Client: The target is 8-oxo-dGTP diphosphatase from Bacillales: MTAVINKNGYEFLECIPLNEHEVKNYEPLAGSYAVVRFGAKYLICFNTWRKQWELPAGGRDDEETAKECAIRELFEETAQVVHDMDFKGLLKVRKPDGAIKFNPIYFADLEYIVPFKENNETDKICSGI

The starting binder is a nanobody, numbered sequentially along its chain: DVQLQESGGGLVQAGGSLRLSCAASGSIDSFFVVGWWRQAPGKEREFVARILNRRRIALADSVKGRFTISIDSAENTLALQMNRLKPEDTAVYYCFARNRNKYWGQGTQVTVSS

Here is the predicted structure of the unmutated complex.
């Protein structure tokens, strides 16, 4: 039982498994995470602004659902296109100011990934965990 | 450089129909999100409709059942079919496209008279 605090002061408290329709019971709902597996590996990307390896993630925009947000962020950060993802639960996070937020987690299993092109935000992808 | 150009706006009586089109300088299919927002005089720009990943459609509650959004890949255009128009639909309608950046058209006026 180990709380993980990243270098920006965010504390990752727990992953809460639940059904997607129960998500409305959790506030505030923050941005979505996209977890992609191919073979025995998981897709992560290197964020050049924060200089660290991260899961694809970001906030909702354009009247998105949490699932649509995960799908779009995966595309924008890794060039991977999926048409659907499986909801896996919520990540409960304590912000540096002490406030709690919940990040939805979405999952897709891919047979292989397409080539990635470097950009200002993400300069490489690899497998790991 | 992405350019978006709307057409099909105009004056129509309540209950009528209009079809808006948006042409893009590049392929419309290359954008992950495409859609329509509108702005009435003295109000903030509001969501109307969008397509995400070429198949996930959302419409604002105020236009569901009356408006249809579609991509015509052969004509390289985004369309908004507007039926049973109401005076409340009067606004400038903006075409929208997104990959990592957001792109807006110049807008086209739709005016619905009672």
């Amino acid at each position: 039982m180990t709380a993980v605090i990243n270098k920006n002061g965010y504390e990752f408290l727990e992953c809460i498994p639940l059904n997607e329709h129960e998500v409305k019971n959790y506030e505030p709902l923050a941005g979505s995470y996209a977890v992609v597996r191919f073979g025995a590996k998981y897709l992560i990307c290197f964020n050049t602004w924060r200089k660290q390896w991260e899961l694809p993630a970001g906030g909702r925009d354009d009247e998105e659902t949490a699932k649509e947000c995960a799908i779009r962020e995966l595309f924008e950060e890794t060039a991977q296109v999926v048409h659907d993802m499986d909801f896996k639960g919520l990540l409960k996070v304590r912000k540096p100011d002490g406030a709690i937020k919940f990040n939805p987690i979405y999952f897709a299993d891919l047979e292989y990934i397409v080539p990635f092109k470097e950009n200002n935000e993400t300069d490489k992808i690899c497998s790991g965990i | 450089d992405v350019q978006l150009q709307e057409s099909g706006g105009g004056l129509v009586q309540a209950g009528g129909s209009l079809r808006l089109s948006c042409a893009a300088s590049g392929s419309i299919d290359s954008f992950f999100v495409v859609g329509w927002w509108r702005q009435a005089p003295g109000k903030e720009r509001e969501f109307v409709a969008r397509i995400l990943n070429r198949r996930r459609i959302a419409l604002a509650d105020s236009v569901k059942g009356r408006f249809t959004i579609s991509i015509d890949s052969a004509e390289n255009t985004l369309a908004l079919q507007m039926n049973r128009l109401k005076p409340e639909d009067t606004a400038v309608y903006y075409c929208f496209a997104r990959n990592r950046n957001k792109y807006w058209g110049q807008g086209t006026q739709v005016t619905v008279s009672s």

Consultant: Every structure and effect on binding here is computed rather than measured.

Client: The first round is Arg56Tyr, in the binder's CDR2. The arginine forms a salt bridge with the target's Asp84, hydrogen-bonds to the His83 backbone and rests against Glu68, but lies near the similarly charged Lys67. Will tyrosine let the binder engage more strongly?

Consultant: No, less strongly, the prediction says, so the starting design stays. The variant has no reliable pose, but losing the salt bridge may cost more in this setting than easing the repulsion gains.

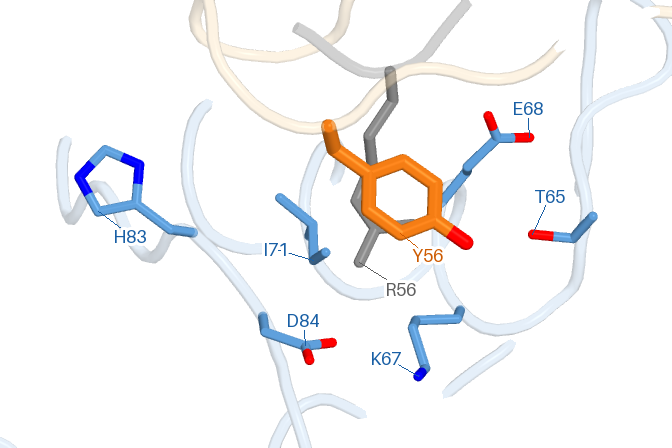
Arg56Tyr near target Lys67, Glu68, His83 and Asp84, with the old side chain gray, the new one orange and target residues blue. Dashes in these pictures mark polar contacts in a single prediction; the description keeps to bonds found in a majority of the models.

Client: Next come Phe32Trp in CDR1 and Phe96His, Arg98Trp and Arg100Lys in CDR3. Phe32 lies against target Ile71, Arg72, Phe75 and Val81, and Phe96 against Asp62. Arg98 pairs with target Asp61, Asp62 and Glu76, and Arg100 with Glu121. Briefly, the effect on binding?

Consultant: They greatly impair predicted binding, and the new contacts are uncertain. Replacing a positive charge among acids with a bulky ring is a plausible cause, though no edit is isolated.

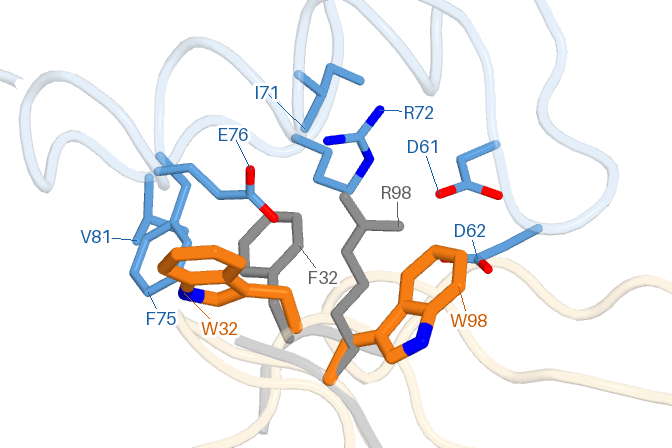
Arg98Trp and Phe32Trp laid onto the earlier pose, with target Asp61, Asp62, Arg72 and Phe75.

Client: Does Arg98Ser alone, replacing that partner of target Asp61, Asp62 and Glu76, disrupt association?

Consultant: Yes, modelled association is disrupted. No dependable pose emerges, but serine is short and neutral, so it probably leaves those acids without a partner.

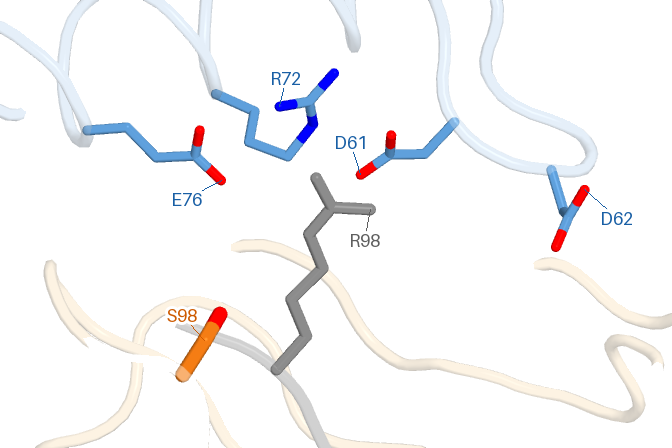
Arg98Ser with target Asp61, Asp62, Arg72 and Glu76.

Client: Now Asn53Glu, Arg55Trp, Arg98Gln and Asn99Lys. In CDR2, Asn53 and Arg55 hydrogen-bond to target His83, and Asn53 also to the Val82 backbone. Arg98 has its salt bridges, while Asn99 grazes target Phe75 and Glu76. Will this set engage more strongly?

Consultant: No, far less strongly in the prediction, with no clear placement. Removing the charge at 98 and adding an acid near an acidic surface could both contribute.

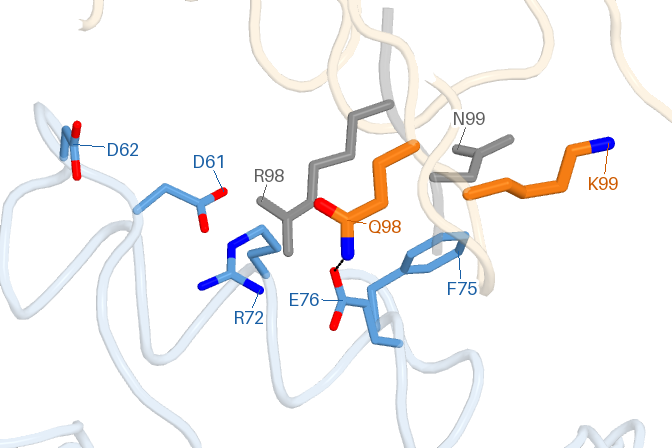
Arg98Gln and Asn99Lys with target Asp61, Asp62, Phe75 and Glu76.

Client: What do Phe32Ile, Val33Ile and Arg56Tyr do to binding? Phe32 covers the target's patch around Ile71 and Phe75, Val33 brushes its Asp62 and Arg72, and Arg56 pairs with its Asp84.

Consultant: They impair computed binding severely. The drop exceeds that of Arg56Tyr alone, suggesting that the CDR1 edits add harm, perhaps through losing the flat ring. The geometry is too uncertain to say.

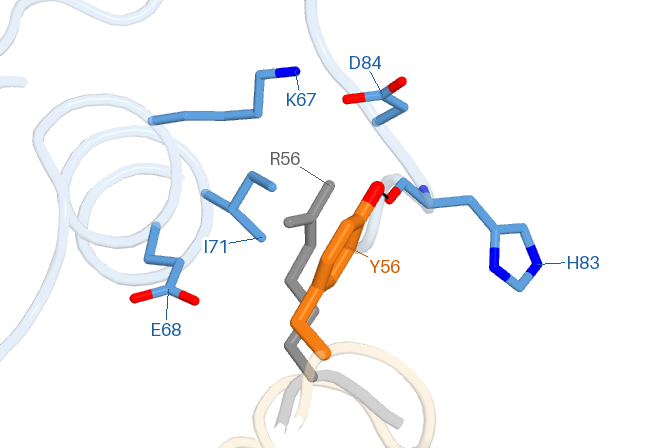
Arg56Tyr with target Lys67, Glu68, Ile71, His83 and Asp84.

Client: Take Phe32Trp, Arg100Tyr and Lys102Tyr. Phe32 sits on that same patch. In CDR3, Arg100 bonds to target Glu121 and the Glu76 backbone, and Lys102 pairs with target Asp61. Do these disrupt association?

Consultant: Yes, predicted association is badly disrupted, and the rings cannot be placed with confidence. Tyrosines cannot replace salt bridges, which may explain part of the loss.

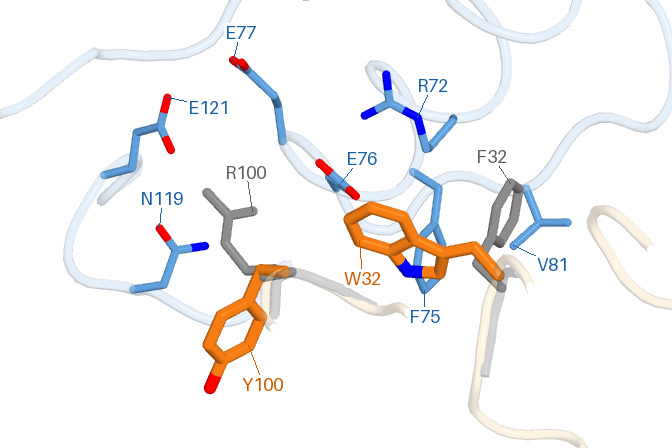
Arg100Tyr and Phe32Trp laid onto the earlier pose, with target Arg72, Phe75, Glu76 and Glu121.

Client: Ala58Gly changes a CDR2 residue with no steady target contact. Will it let the binder engage more strongly?

Consultant: Yes, more strongly as modelled, making this the best design so far. Gly58 only skims target Glu68, but other contacts shift. Binder Trp37 gains target Glu63, Arg50 gains Glu64, and Leu52 trades Glu64 for Ile71. Meanwhile Asn53 loses its bond to target Val82, and Arg56 its packing against Glu68. Glycine's flexibility may let the loop settle differently.

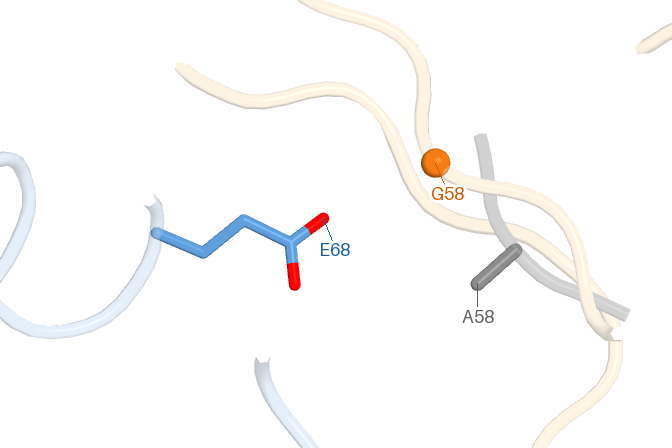
Ala58Gly with target Glu68.

Client: With Gly58 carried forward, Arg98 still bridges to target Asp61, Asp62 and Glu76 and leans on Arg72. Briefly, Arg98Lys and binding?

Consultant: It sharply impairs predicted binding, leaving no trustworthy pose. The charge is unchanged, so this particular design may depend on arginine's longer reach and broader hydrogen bonding.

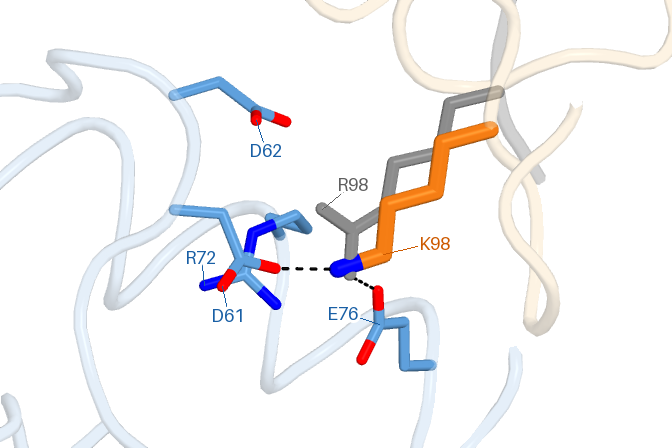
Arg98Lys with target Asp61, Asp62, Arg72 and Glu76.

Client: Binder Leu52 rests on Glu68 and Ile71 in the target's helix. Does Leu52Val disrupt association?

Consultant: Yes, computed association weakens. Valine only just reaches those residues, so with these neighbours the shorter side chain probably leaves the packing loose.

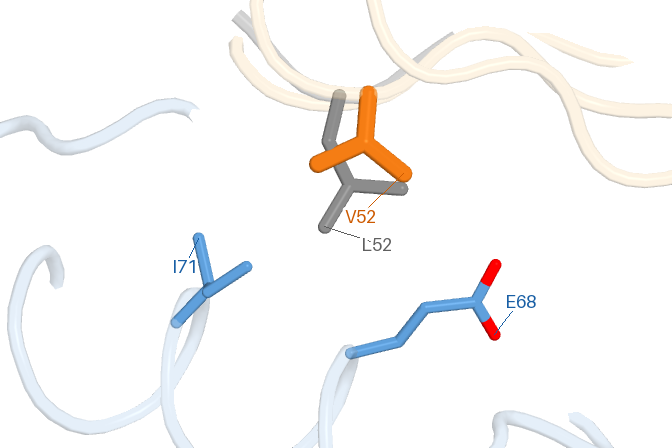
Leu52Val with target Glu68 and Ile71.

Client: Next are Phe32Lys, Arg55Val, Arg56Tyr and Gly58Ser. Phe32 covers the target's Ile71 and Phe75 patch, the arginines bond to its His83, Arg56 also pairs with its Asp84, and Gly58 grazes its Glu68. Will engagement be stronger?

Consultant: No, it is expected to be far weaker. The contacts are unresolved, but lysine at 32 would put a positive charge on a partly hydrophobic patch beside target Arg72, a possible penalty.

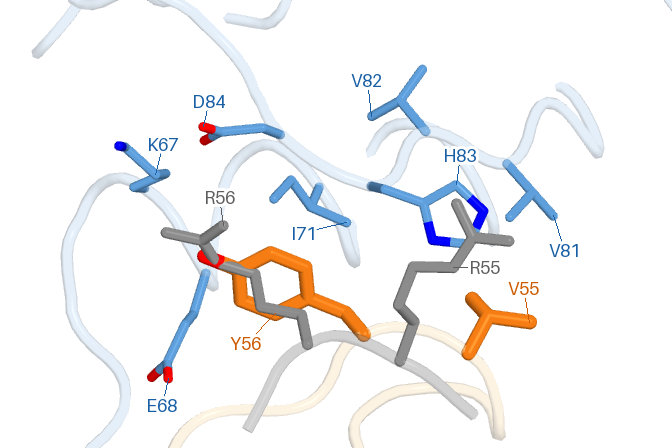
Arg56Tyr and Arg55Val with target Lys67, Val81, His83 and Asp84.

Client: And binding with Phe32Lys, Leu52Ile, Asn53Pro and Arg55Val? Phe32 and Leu52 meet the target's helix, Asn53 touches its Val81, and Asn53 and Arg55 hydrogen-bond to its His83.

Consultant: Predicted binding is heavily impaired, without a settled pose. Lysine again replaces the ring, and proline may distort CDR2, but their effects cannot be separated.

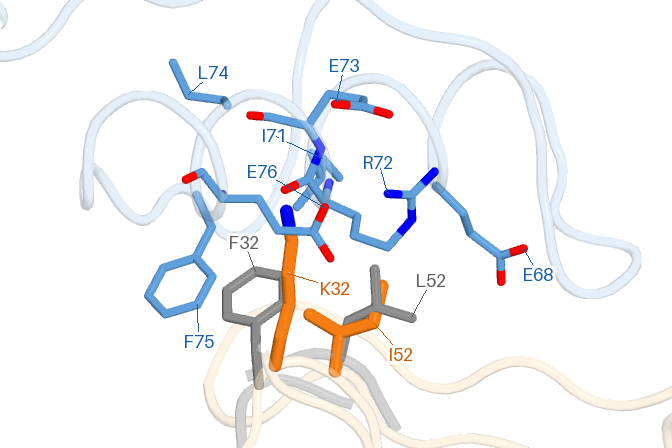
Phe32Lys and Leu52Ile laid onto the earlier pose, with target Glu68, Ile71, Arg72 and Phe75.

Client: This round combines Leu52Ile, Asn53Ala and Phe96Tyr. Leu52 touches target Glu68 and Ile71, Asn53 meets Val81 and His83, and Phe96 now hardly reaches Asp62. Do they disrupt association?

Consultant: No, modelled association is promoted, and all three join the best design so far. Tyr96 hydrogen-bonds to target Asp62, Ile52 keeps Glu68, and Ala53 only brushes Val81 and His83. A hydroxyl suits a carboxylate and may outweigh the lost His83 bond, although no edit is tested alone.

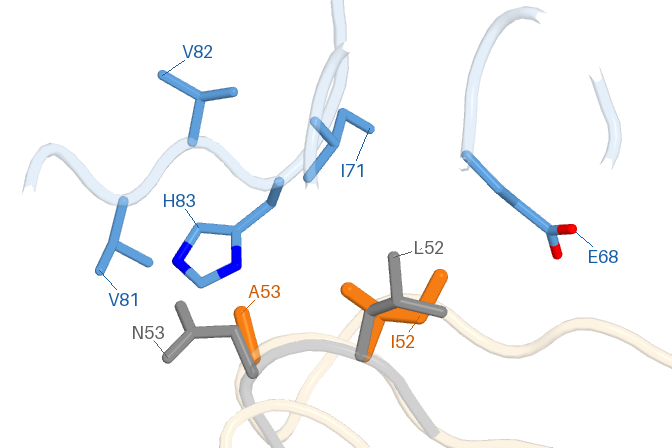
Leu52Ile and Asn53Ala with target Glu68, Ile71, Val81 and His83.

Client: Now Phe32Tyr, Arg50Tyr, Ala53Arg and Arg56Ala. In CDR2, Arg50 bonds to target Glu68 and the Asp62 backbone. Phe32 lies on the target's helix, Ala53 skims its Val81 and His83, and Arg56 pairs with its Asp84. Will the binder engage more strongly?

Consultant: No, much less strongly by prediction, and its placement is unclear. The salt bridges from 50 and 56 are removed together, which may leave CDR2 poorly anchored.

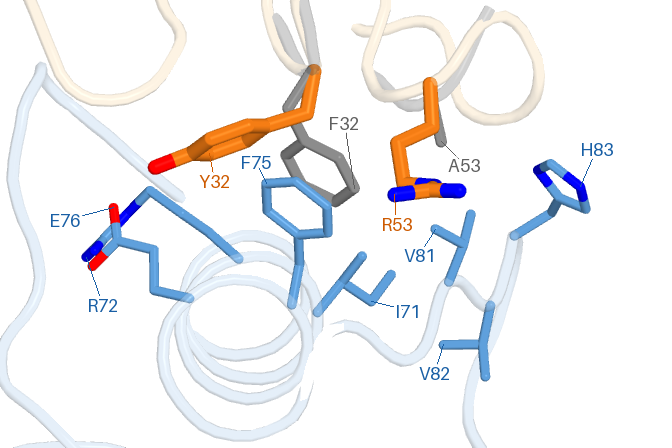
Phe32Tyr and Ala53Arg laid onto the earlier pose, with target Ile71, Phe75, Val81 and His83.

Client: Consider Ile52Val, Arg55Val, Arg56Tyr and Arg98Lys. Ile52 touches target Glu68, Arg55 touches His83, Arg56 pairs with Asp84 near Lys67, and Arg98 pairs with Asp61, Asp62 and Glu76. Briefly, the effect on binding?

Consultant: They improve predicted binding, and all are carried forward. Val52 fits against target Glu68, Ile71 and Arg72, and Val55 against Val81 and His83. Tyr56 lies across target Lys67, Glu68, Ile71 and Asp84 without the charge repulsion. Lys98 keeps only the Asp61 salt bridge and remains near target Arg72. Binder Phe32 trades target Ile71 and Val81 for Glu76, while Val33 gains Arg72 and Ala53 gains Phe75.

Valine at 52, tyrosine at 56 and lysine at 98 each lose as single edits in earlier designs. Their value seems to depend on their neighbours, perhaps because CDR2 repacks as a unit.

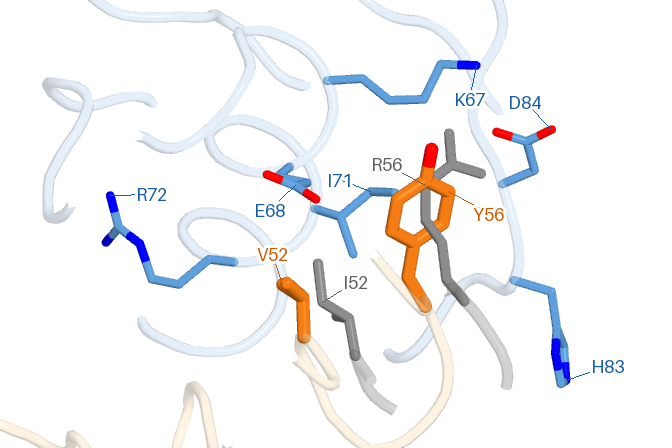
Arg56Tyr and Ile52Val with target Lys67, Glu68, Ile71, Arg72 and Asp84.

Client: Next come Phe31Ile, Val33Leu, Gly58Ile and Lys102Asp. Phe31 grazes target Phe75, Val33 rests on Arg72, Gly58 skims Glu68, and Lys102 pairs with Asp61 and Asp62. Do they disrupt association?

Consultant: Yes, computed association is severely disrupted. No pose is convincing, but aspartate at 102 would likely repel the acids that lysine attracts, and bulk at 58 may add strain.

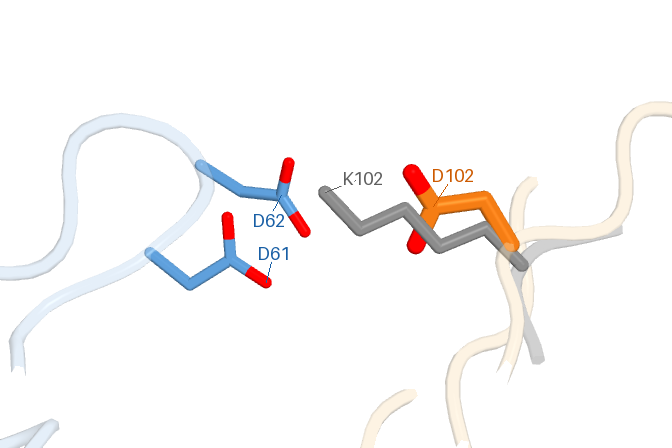
Lys102Asp laid onto the earlier pose, with target Asp61 and Asp62.

Client: Take Val52Tyr, Ala53Phe and Tyr56Gln. Val52 and Tyr56 share target Glu68 and Ile71, while Ala53 meets Phe75. Will these let the binder engage more strongly?

Consultant: No, far less strongly in the prediction, with the new contacts undetermined. Rings at 52 and 53 may crowd the target's helix, while glutamine gives up tyrosine's broad face.

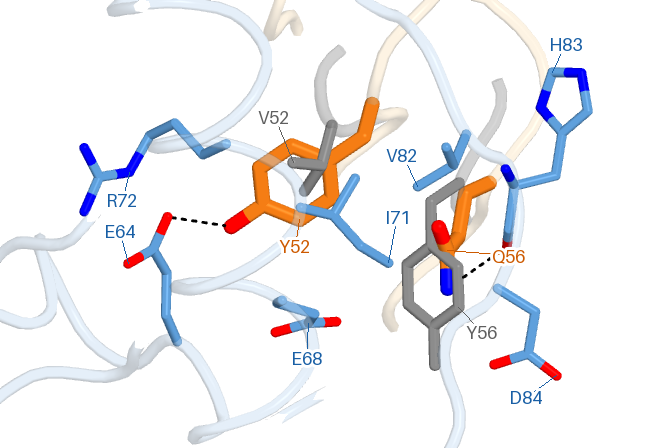
Tyr56Gln and Val52Tyr with target Glu68, Ile71, Arg72 and Asp84.

Client: Which design is best overall?

Consultant: The one carrying Leu52Val, Asn53Ala, Arg55Val, Arg56Tyr, Ala58Gly, Phe96Tyr and Arg98Lys relative to the start. Its predicted binding is far better, and its modelled interface is confident. Its sequence is: DVQLQESGGGLVQAGGSLRLSCAASGSIDSFFVVGWWRQAPGKEREFVARIVARVYIGLADSVKGRFTISIDSAENTLALQMNRLKPEDTAVYYCYAKNRNKYWGQGTQVTVSS

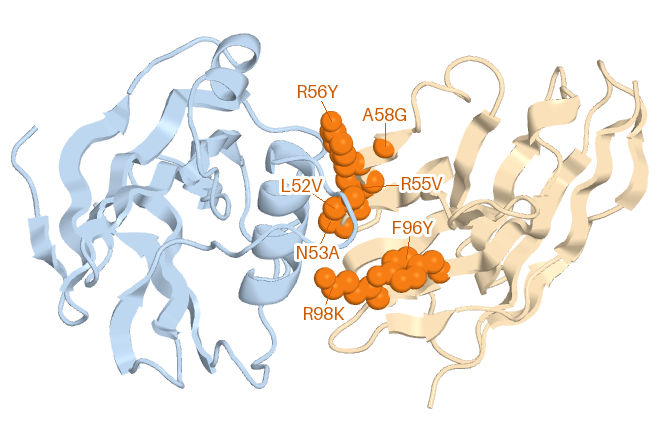
The whole final complex, with the target pale blue, the binder pale orange and side chains that differ from the start as orange spheres.

Client: What does this target want from a binder?

Consultant: The predictions favor positive charges and hydrogen-bond donors facing its acidic loop. Binder Lys98 and Lys102 pair with target Asp61, and Lys102 and Tyr96 engage Asp62. Binder Arg50 links the Asp62 backbone to Glu68, and framework Trp37 rests against target Asp62 and Glu63.

Along the target's helix and the loop after it, they favor close packing: binder Phe32 against Arg72, Phe75 and Glu76, compact side chains at 52, 53 and 55, and Tyr56 across Lys67 and Ile71, with glycine nearby at 58. Val52, Tyr56 and Lys98 are favored only in combination, so an edit that loses alone can deserve another try among different neighbours.

They disfavor neutral residues at 98. Replacing Phe32 or Arg50, removing the positive charge at 102, and putting rings at 52 and 53 also look best avoided, though that evidence comes only from combined edits.